The target was a Fido domain-containing protein. The site, bound here by a designed antibody Fv, was a mostly helical surface near its C-terminus, where acidic side chains lay among hydrophobic ones. All structures and binding effects below were computed, and none was measured.

Target sequence: MSLISSTFVIAVHDEILLQTGVGRTGCHIEKLESVLSRIDQQMYYSNVSDIFEIAAWFGIAISKGHAFVDGNKRTGLAVMLTYLEIQGVTIQEQTGLDDLMVDIVESQEEHELLAKIVAEFLYELSII

Starting Fv: VH: EVQLVQSGAEVKKPGESLKISCKGSGYTFTDYSAGWVRQMPGKGLEWMGIIFLRRDVIRYSPSFQGQVTISADKSISTAYLQWSSLKASDTAMYYCARSYQGRKIYDAYGYWGQGTLVTVSS VL: QSVLTQPPSVSGAPGQRVTISCTGSSSNSKWGDNVHWYQQLPGTAPKLLIYGNNKRPSGVPDRFSGSKSGTSASLAITGLQSEDEADYYCQSLEFITFIAVFGGGTKLTVL

Antibody residues are marked HC (heavy chain) or LC (light chain) and numbered sequentially along each chain; unmarked residues belong to the target. Each mutant was made from the incumbent, the best design up to that point.

HC Arg103 to Val was expected to lower affinity. This CDR-H3 arginine had rested against the target's Tyr123 and Ile128 and hydrogen-bonded to Ser126. The mutant could not be placed reliably, but valine presumably lacked both the reach and the polar tip for that job.

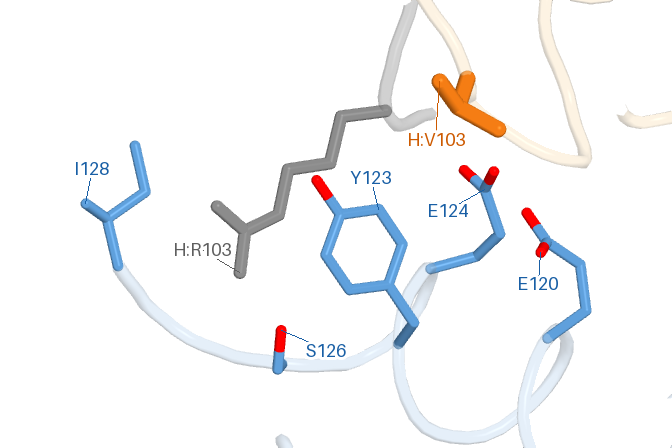
HC Arg103 to Val, overlaid on the earlier pose, with the old side chain gray, the new one orange and target residues, including Tyr123, Ser126 and Ile128, blue. Each close-up shows one of several predicted models, with close polar atoms joined by dashes; a bond that most other predictions lack is treated as absent in the text.

With HC Arg59 to Tyr, in CDR-H2, binding was predicted to be poorer. The arginine had touched Ile117, and no dependable pose emerged with tyrosine. That contact alone did not explain the loss.

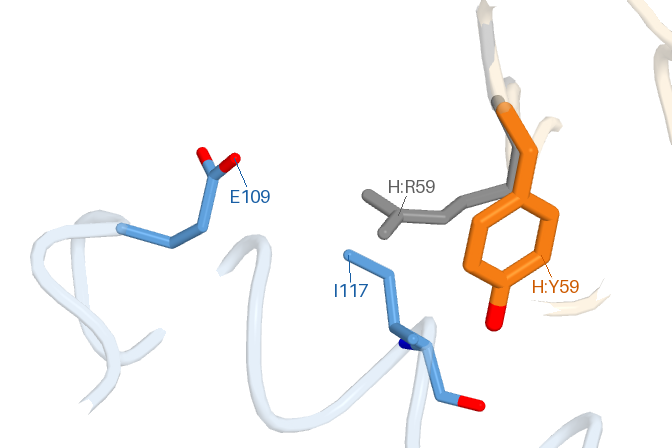
HC Arg59 to Tyr on the earlier pose, beside target Glu109 and Ile117.

For HC Arg54 to Glu plus HC Ile105 to Leu, affinity was estimated to be lower than the incumbent's. HC Arg54 had leaned on Tyr123, and HC Ile105 on Phe121 and Glu124; the new contacts were uncertain. Either an added acid near an acidic surface or the altered branching could have been responsible.

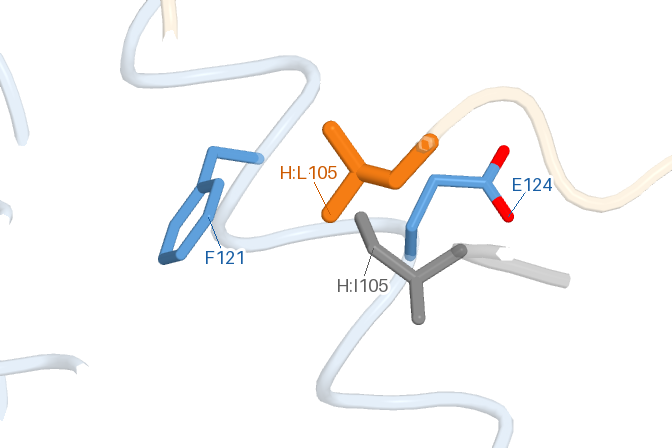
HC Ile105 to Leu, with target Phe121 and Glu124.

Once HC Arg103 to Leu, LC Lys30 to Thr and LC Phe98 to Met were introduced, the Fv became a weaker predicted binder, with no settled pose. Leucine could not reproduce the hydrogen bond to Ser126, and methionine replaced a ring lying against Glu120 and Phe121. LC Lys30 had held no steady contact, though none of the mutations could be singled out.

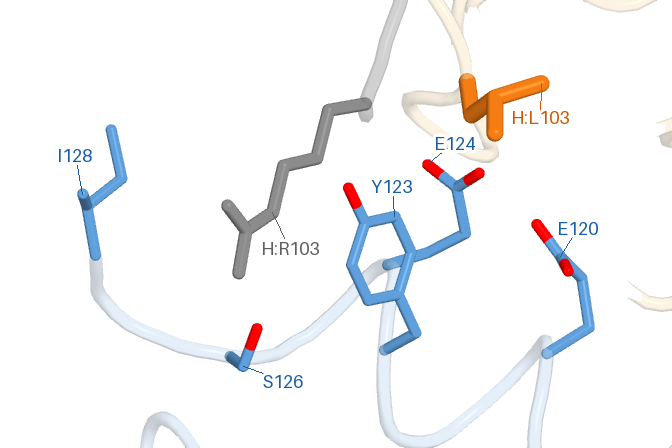
HC Arg103 to Leu on the earlier pose, near target Tyr123, Ser126 and Ile128.

The Fv with HC Ile105 to Val and LC Lys30 to Arg was a far stronger predicted hit and became the incumbent. In CDR-L1, the arginine formed salt bridges with Asp99 and Asp103, where lysine had found no lasting partner. In CDR-H3, the smaller valine kept Phe121, added Glu120 and made a backbone hydrogen bond to Glu124, while HC Lys104 lost its own. HC Tyr106 also met Phe121, and HC Arg55 left Tyr123. Better charge pairing and a closer loop fit were both plausible contributors.

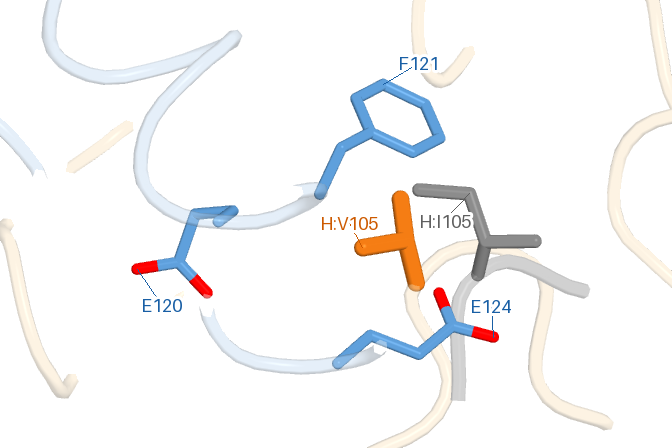
HC Ile105 to Val, with the old binder laid onto the new pose, beside target Glu120, Phe121 and Glu124.

HC Arg103 to Leu with HC Tyr106 to His was expected to lower affinity sharply. In the incumbent, the arginine hydrogen-bonded to Tyr123 and Ser126, and the tyrosine lay against Phe121. The mutant's placement was unclear, but disturbing both probably loosened CDR-H3.

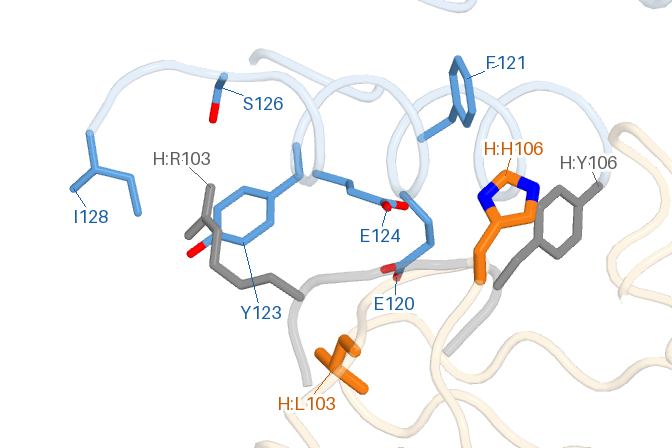
HC Arg103 to Leu and HC Tyr106 to His, with target Phe121, Tyr123 and Ser126.

With HC Lys104 to Arg and LC Arg30 to Leu, binding was predicted to be much poorer, and no trustworthy pose remained. The first mutation kept a positive charge where lysine had touched Glu124. The second removed the charge paired with Asp99 and Asp103, making it the likelier culprit.

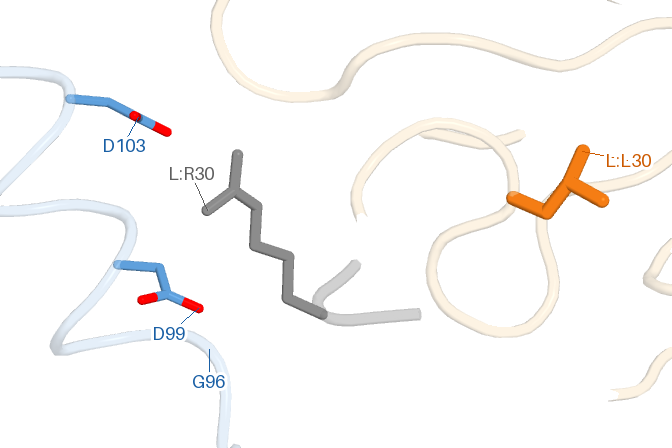
LC Arg30 to Leu on the earlier pose, near target Gly96, Asp99 and Asp103.

For HC Phe52 to His, HC Arg59 to His and HC Arg103 to Lys together, estimated affinity was far below the incumbent's. The original residues had, respectively, packed against Glu120, paired with Glu109 and hydrogen-bonded to Tyr123 and Ser126. The new contacts could not be assigned. Histidine is mostly neutral and lysine lacks arginine's broad hydrogen-bonding head, so several interactions may have suffered.

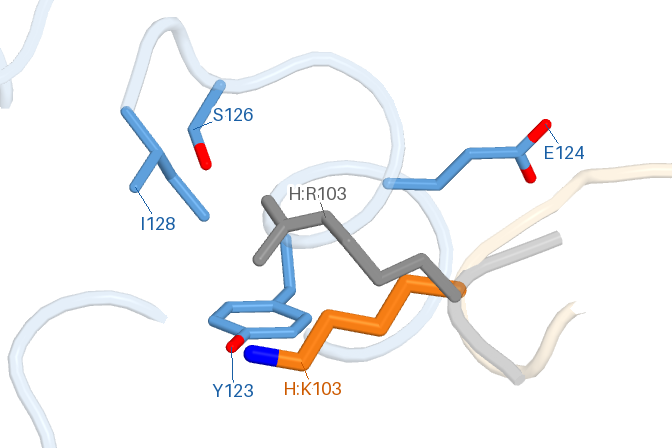
HC Arg103 to Lys on the earlier pose, beside target Tyr123, Ser126 and Ile128.

Once LC Ile96 to Tyr was introduced, modelled binding became neither tighter nor weaker, and the incumbent stayed. This CDR-L3 isoleucine had touched Asp103, whereas tyrosine made no consistent contact, suggesting that the position contributed little at this stage.

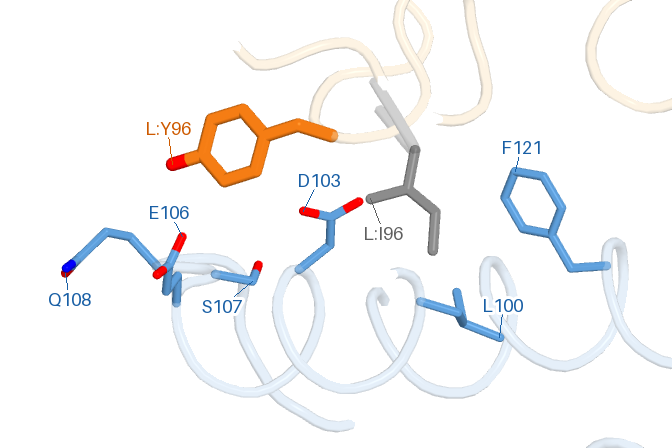
LC Ile96 to Tyr, with target Leu100, Asp103 and Glu106.

The Fv with HC Tyr106 to Trp was a much weaker predicted hit. Tryptophan sat against Glu124 instead of Phe121. HC Arg103 lost its hydrogen bonds to Ser126 and the Tyr123 backbone, and HC Val105 left Glu120, so the larger ring seemed to unseat its own loop.

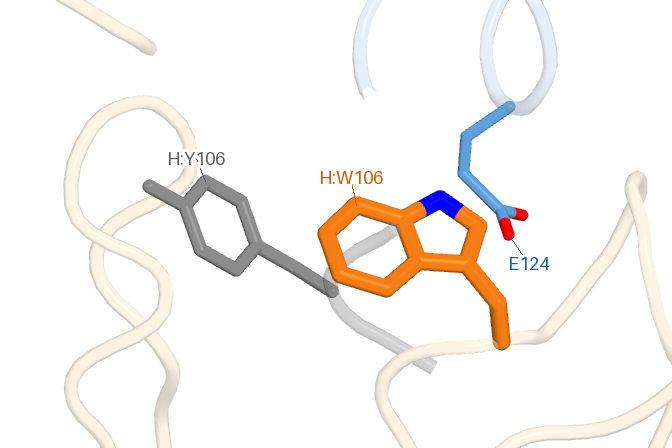
HC Tyr106 to Trp, with the old binder laid onto the new pose, beside target Glu124.

Combining HC Arg55 to Glu, HC Val57 to Phe and HC Arg103 to Val was expected to lower affinity greatly. HC Arg55 had bridged Asp50 and Glu120, so glutamate there probably met repulsion. The mutant also added bulk where valine had touched Lys116 and gave up the arginine at Tyr123 and Ser126. It had no reliable pose, and the effects could not be separated.

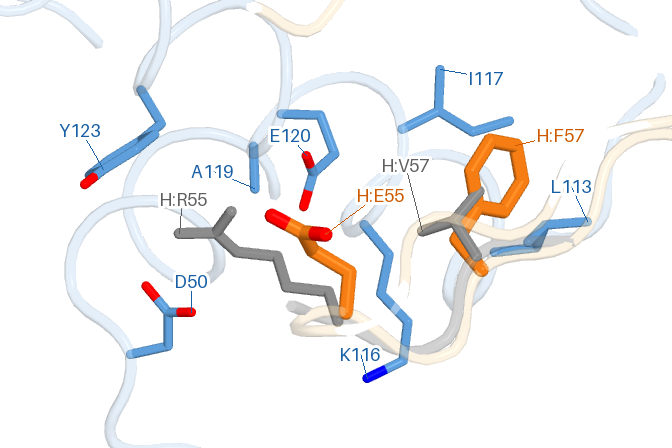
HC Arg55 to Glu and HC Val57 to Phe on the earlier pose, near target Asp50, Lys116 and Glu120.

With LC Phe98 to Leu, binding was predicted to be better, and this mutant became the incumbent. Leucine touched Ile117 and Phe121 just as phenylalanine had, while HC Arg103 lost contact with Ile128. The contacts did not explain the gain; perhaps the smaller side chain fitted this hydrophobic patch more easily.

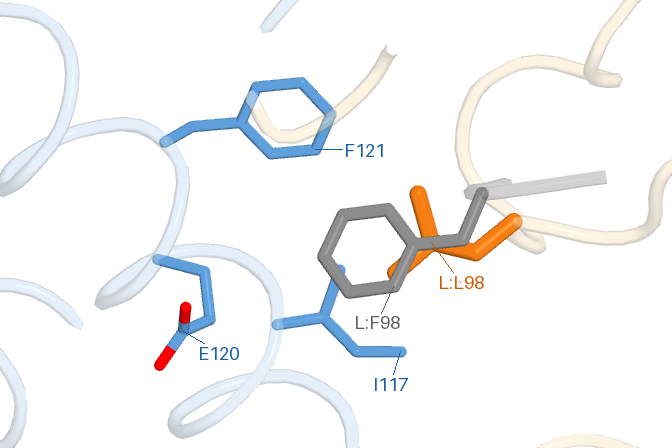
LC Phe98 to Leu, with target Ile117, Glu120 and Phe121.

The HC Val105 to Ala mutant's affinity was estimated to be far lower than the incumbent's. Valine had nestled against Glu120 and Phe121, with a backbone hydrogen bond to Glu124. Alanine gave no convincing pose, probably because a lone methyl group filled too little space to seat the loop.

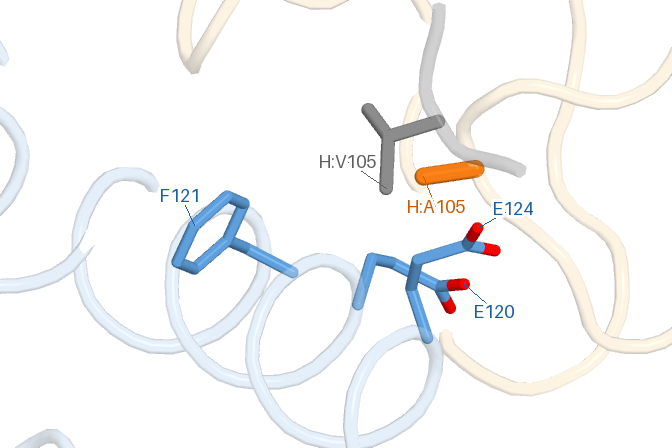
HC Val105 to Ala, with target Glu120, Phe121 and Glu124.

Once HC Val57 to Ile, HC Tyr106 to Asn and LC Phe95 to Arg were introduced, the Fv became a tighter predicted binder and the new incumbent. Isoleucine kept Lys116 and extended to Ile117 and Glu120. The CDR-L3 arginine left Leu100 but stayed against Phe121 and formed a salt bridge with Asp103, apparently suiting a spot that was both greasy and acidic. Asparagine gave up tyrosine's contact with Phe121. Elsewhere, LC Arg30 paired with Glu106 and LC Ile96 reached Leu114, while LC Trp31 left Phe121 and Leu125. The gain could be credited only to the combination.

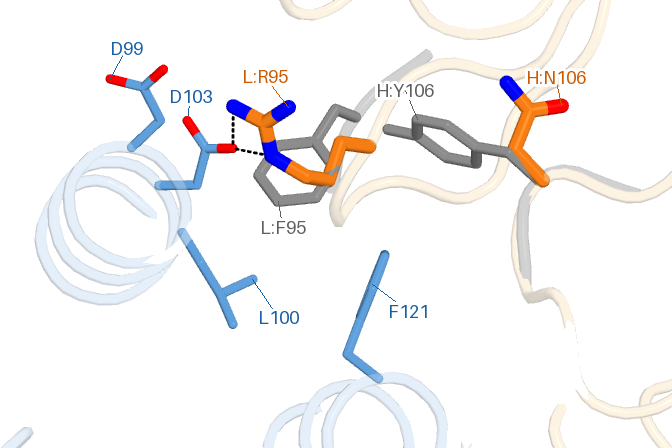
LC Phe95 to Arg and HC Tyr106 to Asn, with target Leu100, Asp103 and Phe121.

The Fv with HC Arg59 to Gly, HC Arg103 to Ser and LC Arg95 to Tyr was a far weaker predicted hit. The arginines had engaged Glu109, the Tyr123 and Ser126 region, and Asp103, respectively. The new arrangement was uncertain, but shedding so much positive charge probably hurt on this acidic surface.

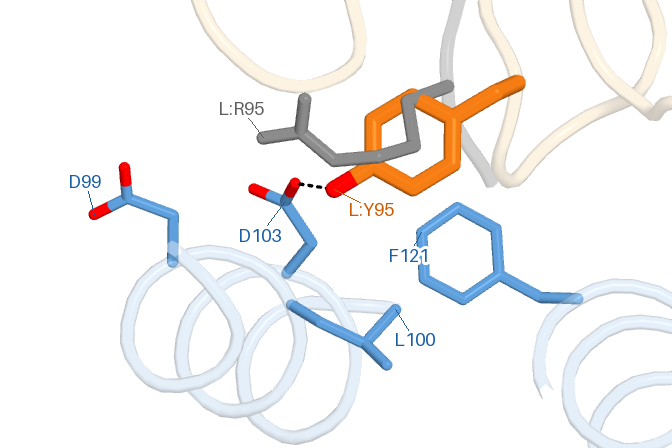
LC Arg95 to Tyr, with target Asp99, Asp103 and Phe121.

HC Arg59 to Tyr with HC Arg103 to Tyr was expected to lower affinity steeply. No firm pose emerged. Tyrosine could not replace the salt bridge to Glu109, and its rigid ring was probably a poor substitute for arginine's hydrogen bonding at Tyr123 and Ser126.

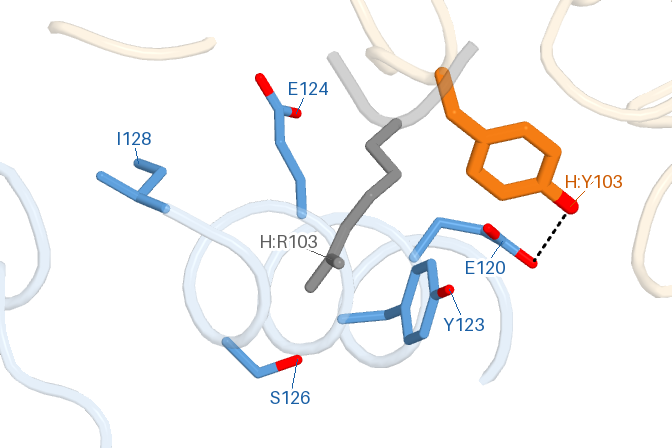
HC Arg103 to Tyr, with target Tyr123, Ser126 and Ile128.

For HC Arg55 to Gly plus LC Ile96 to Val, estimated affinity was much lower than the incumbent's. Glycine traded salt bridges with Asp50 and Glu120, and the surrounding packing, for a backbone hydrogen bond to Glu120. Valine kept Asp103 but lost Leu114. HC Arg54 picked up Asp50 while losing its packing against Glu120, and HC Arg103 touched Ile127 but lost its bonds to the backbone of Tyr123 and Ser126. The new contacts apparently could not compensate.

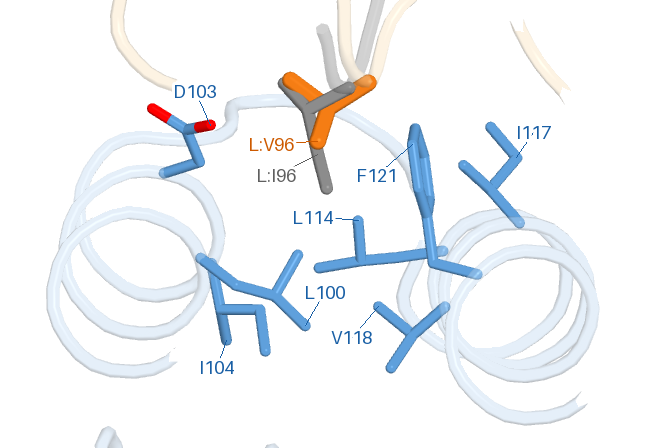
LC Ile96 to Val, with target Asp103, Leu114 and Phe121.

The best design overall carried HC Val57 to Ile, HC Ile105 to Val, HC Tyr106 to Asn, LC Lys30 to Arg, LC Phe95 to Arg and LC Phe98 to Leu. It was predicted to bind far better than the starting Fv, with a confidently modelled interface.

Final Fv: VH: EVQLVQSGAEVKKPGESLKISCKGSGYTFTDYSAGWVRQMPGKGLEWMGIIFLRRDIIRYSPSFQGQVTISADKSISTAYLQWSSLKASDTAMYYCARSYQGRKVNDAYGYWGQGTLVTVSS VL: QSVLTQPPSVSGAPGQRVTISCTGSSSNSRWGDNVHWYQQLPGTAPKLLIYGNNKRPSGVPDRFSGSKSGTSASLAITGLQSEDEADYYCQSLERITLIAVFGGGTKLTVL

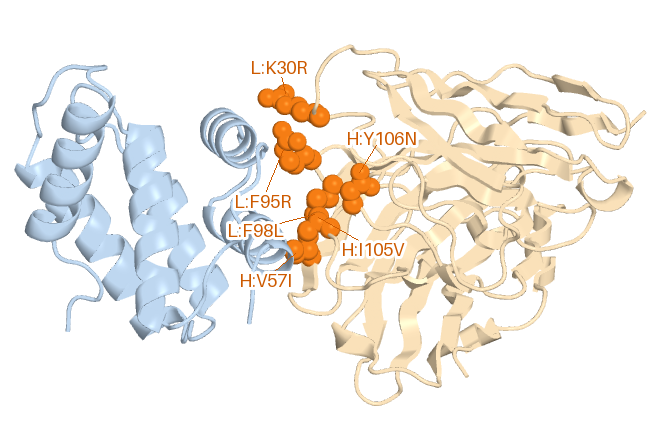
The whole final complex, with the target pale blue, the binder pale orange and side chains that differ from the start as orange spheres.

The predictions favored positive charges around a compact aliphatic center. HC Arg54, HC Arg55, HC Arg59 and HC Lys104 engaged the target's Asp50, Glu109, Glu120 and Glu124, while LC Arg30 and LC Arg95 covered Asp103 and Glu106. HC Arg103 supplied hydrogen bonds at Tyr123 and Ser126, and every mutant replacing it fared worse, though most carried other mutations too. Around Ile117 and Phe121, the preference was for medium-sized hydrophobic side chains: HC Val105, LC Leu98 and, as part of a combination, HC Ile57. The predictions argued against removing or reversing the interface's positive charges, shrinking HC Val105 to Ala, or placing tryptophan at HC position 106.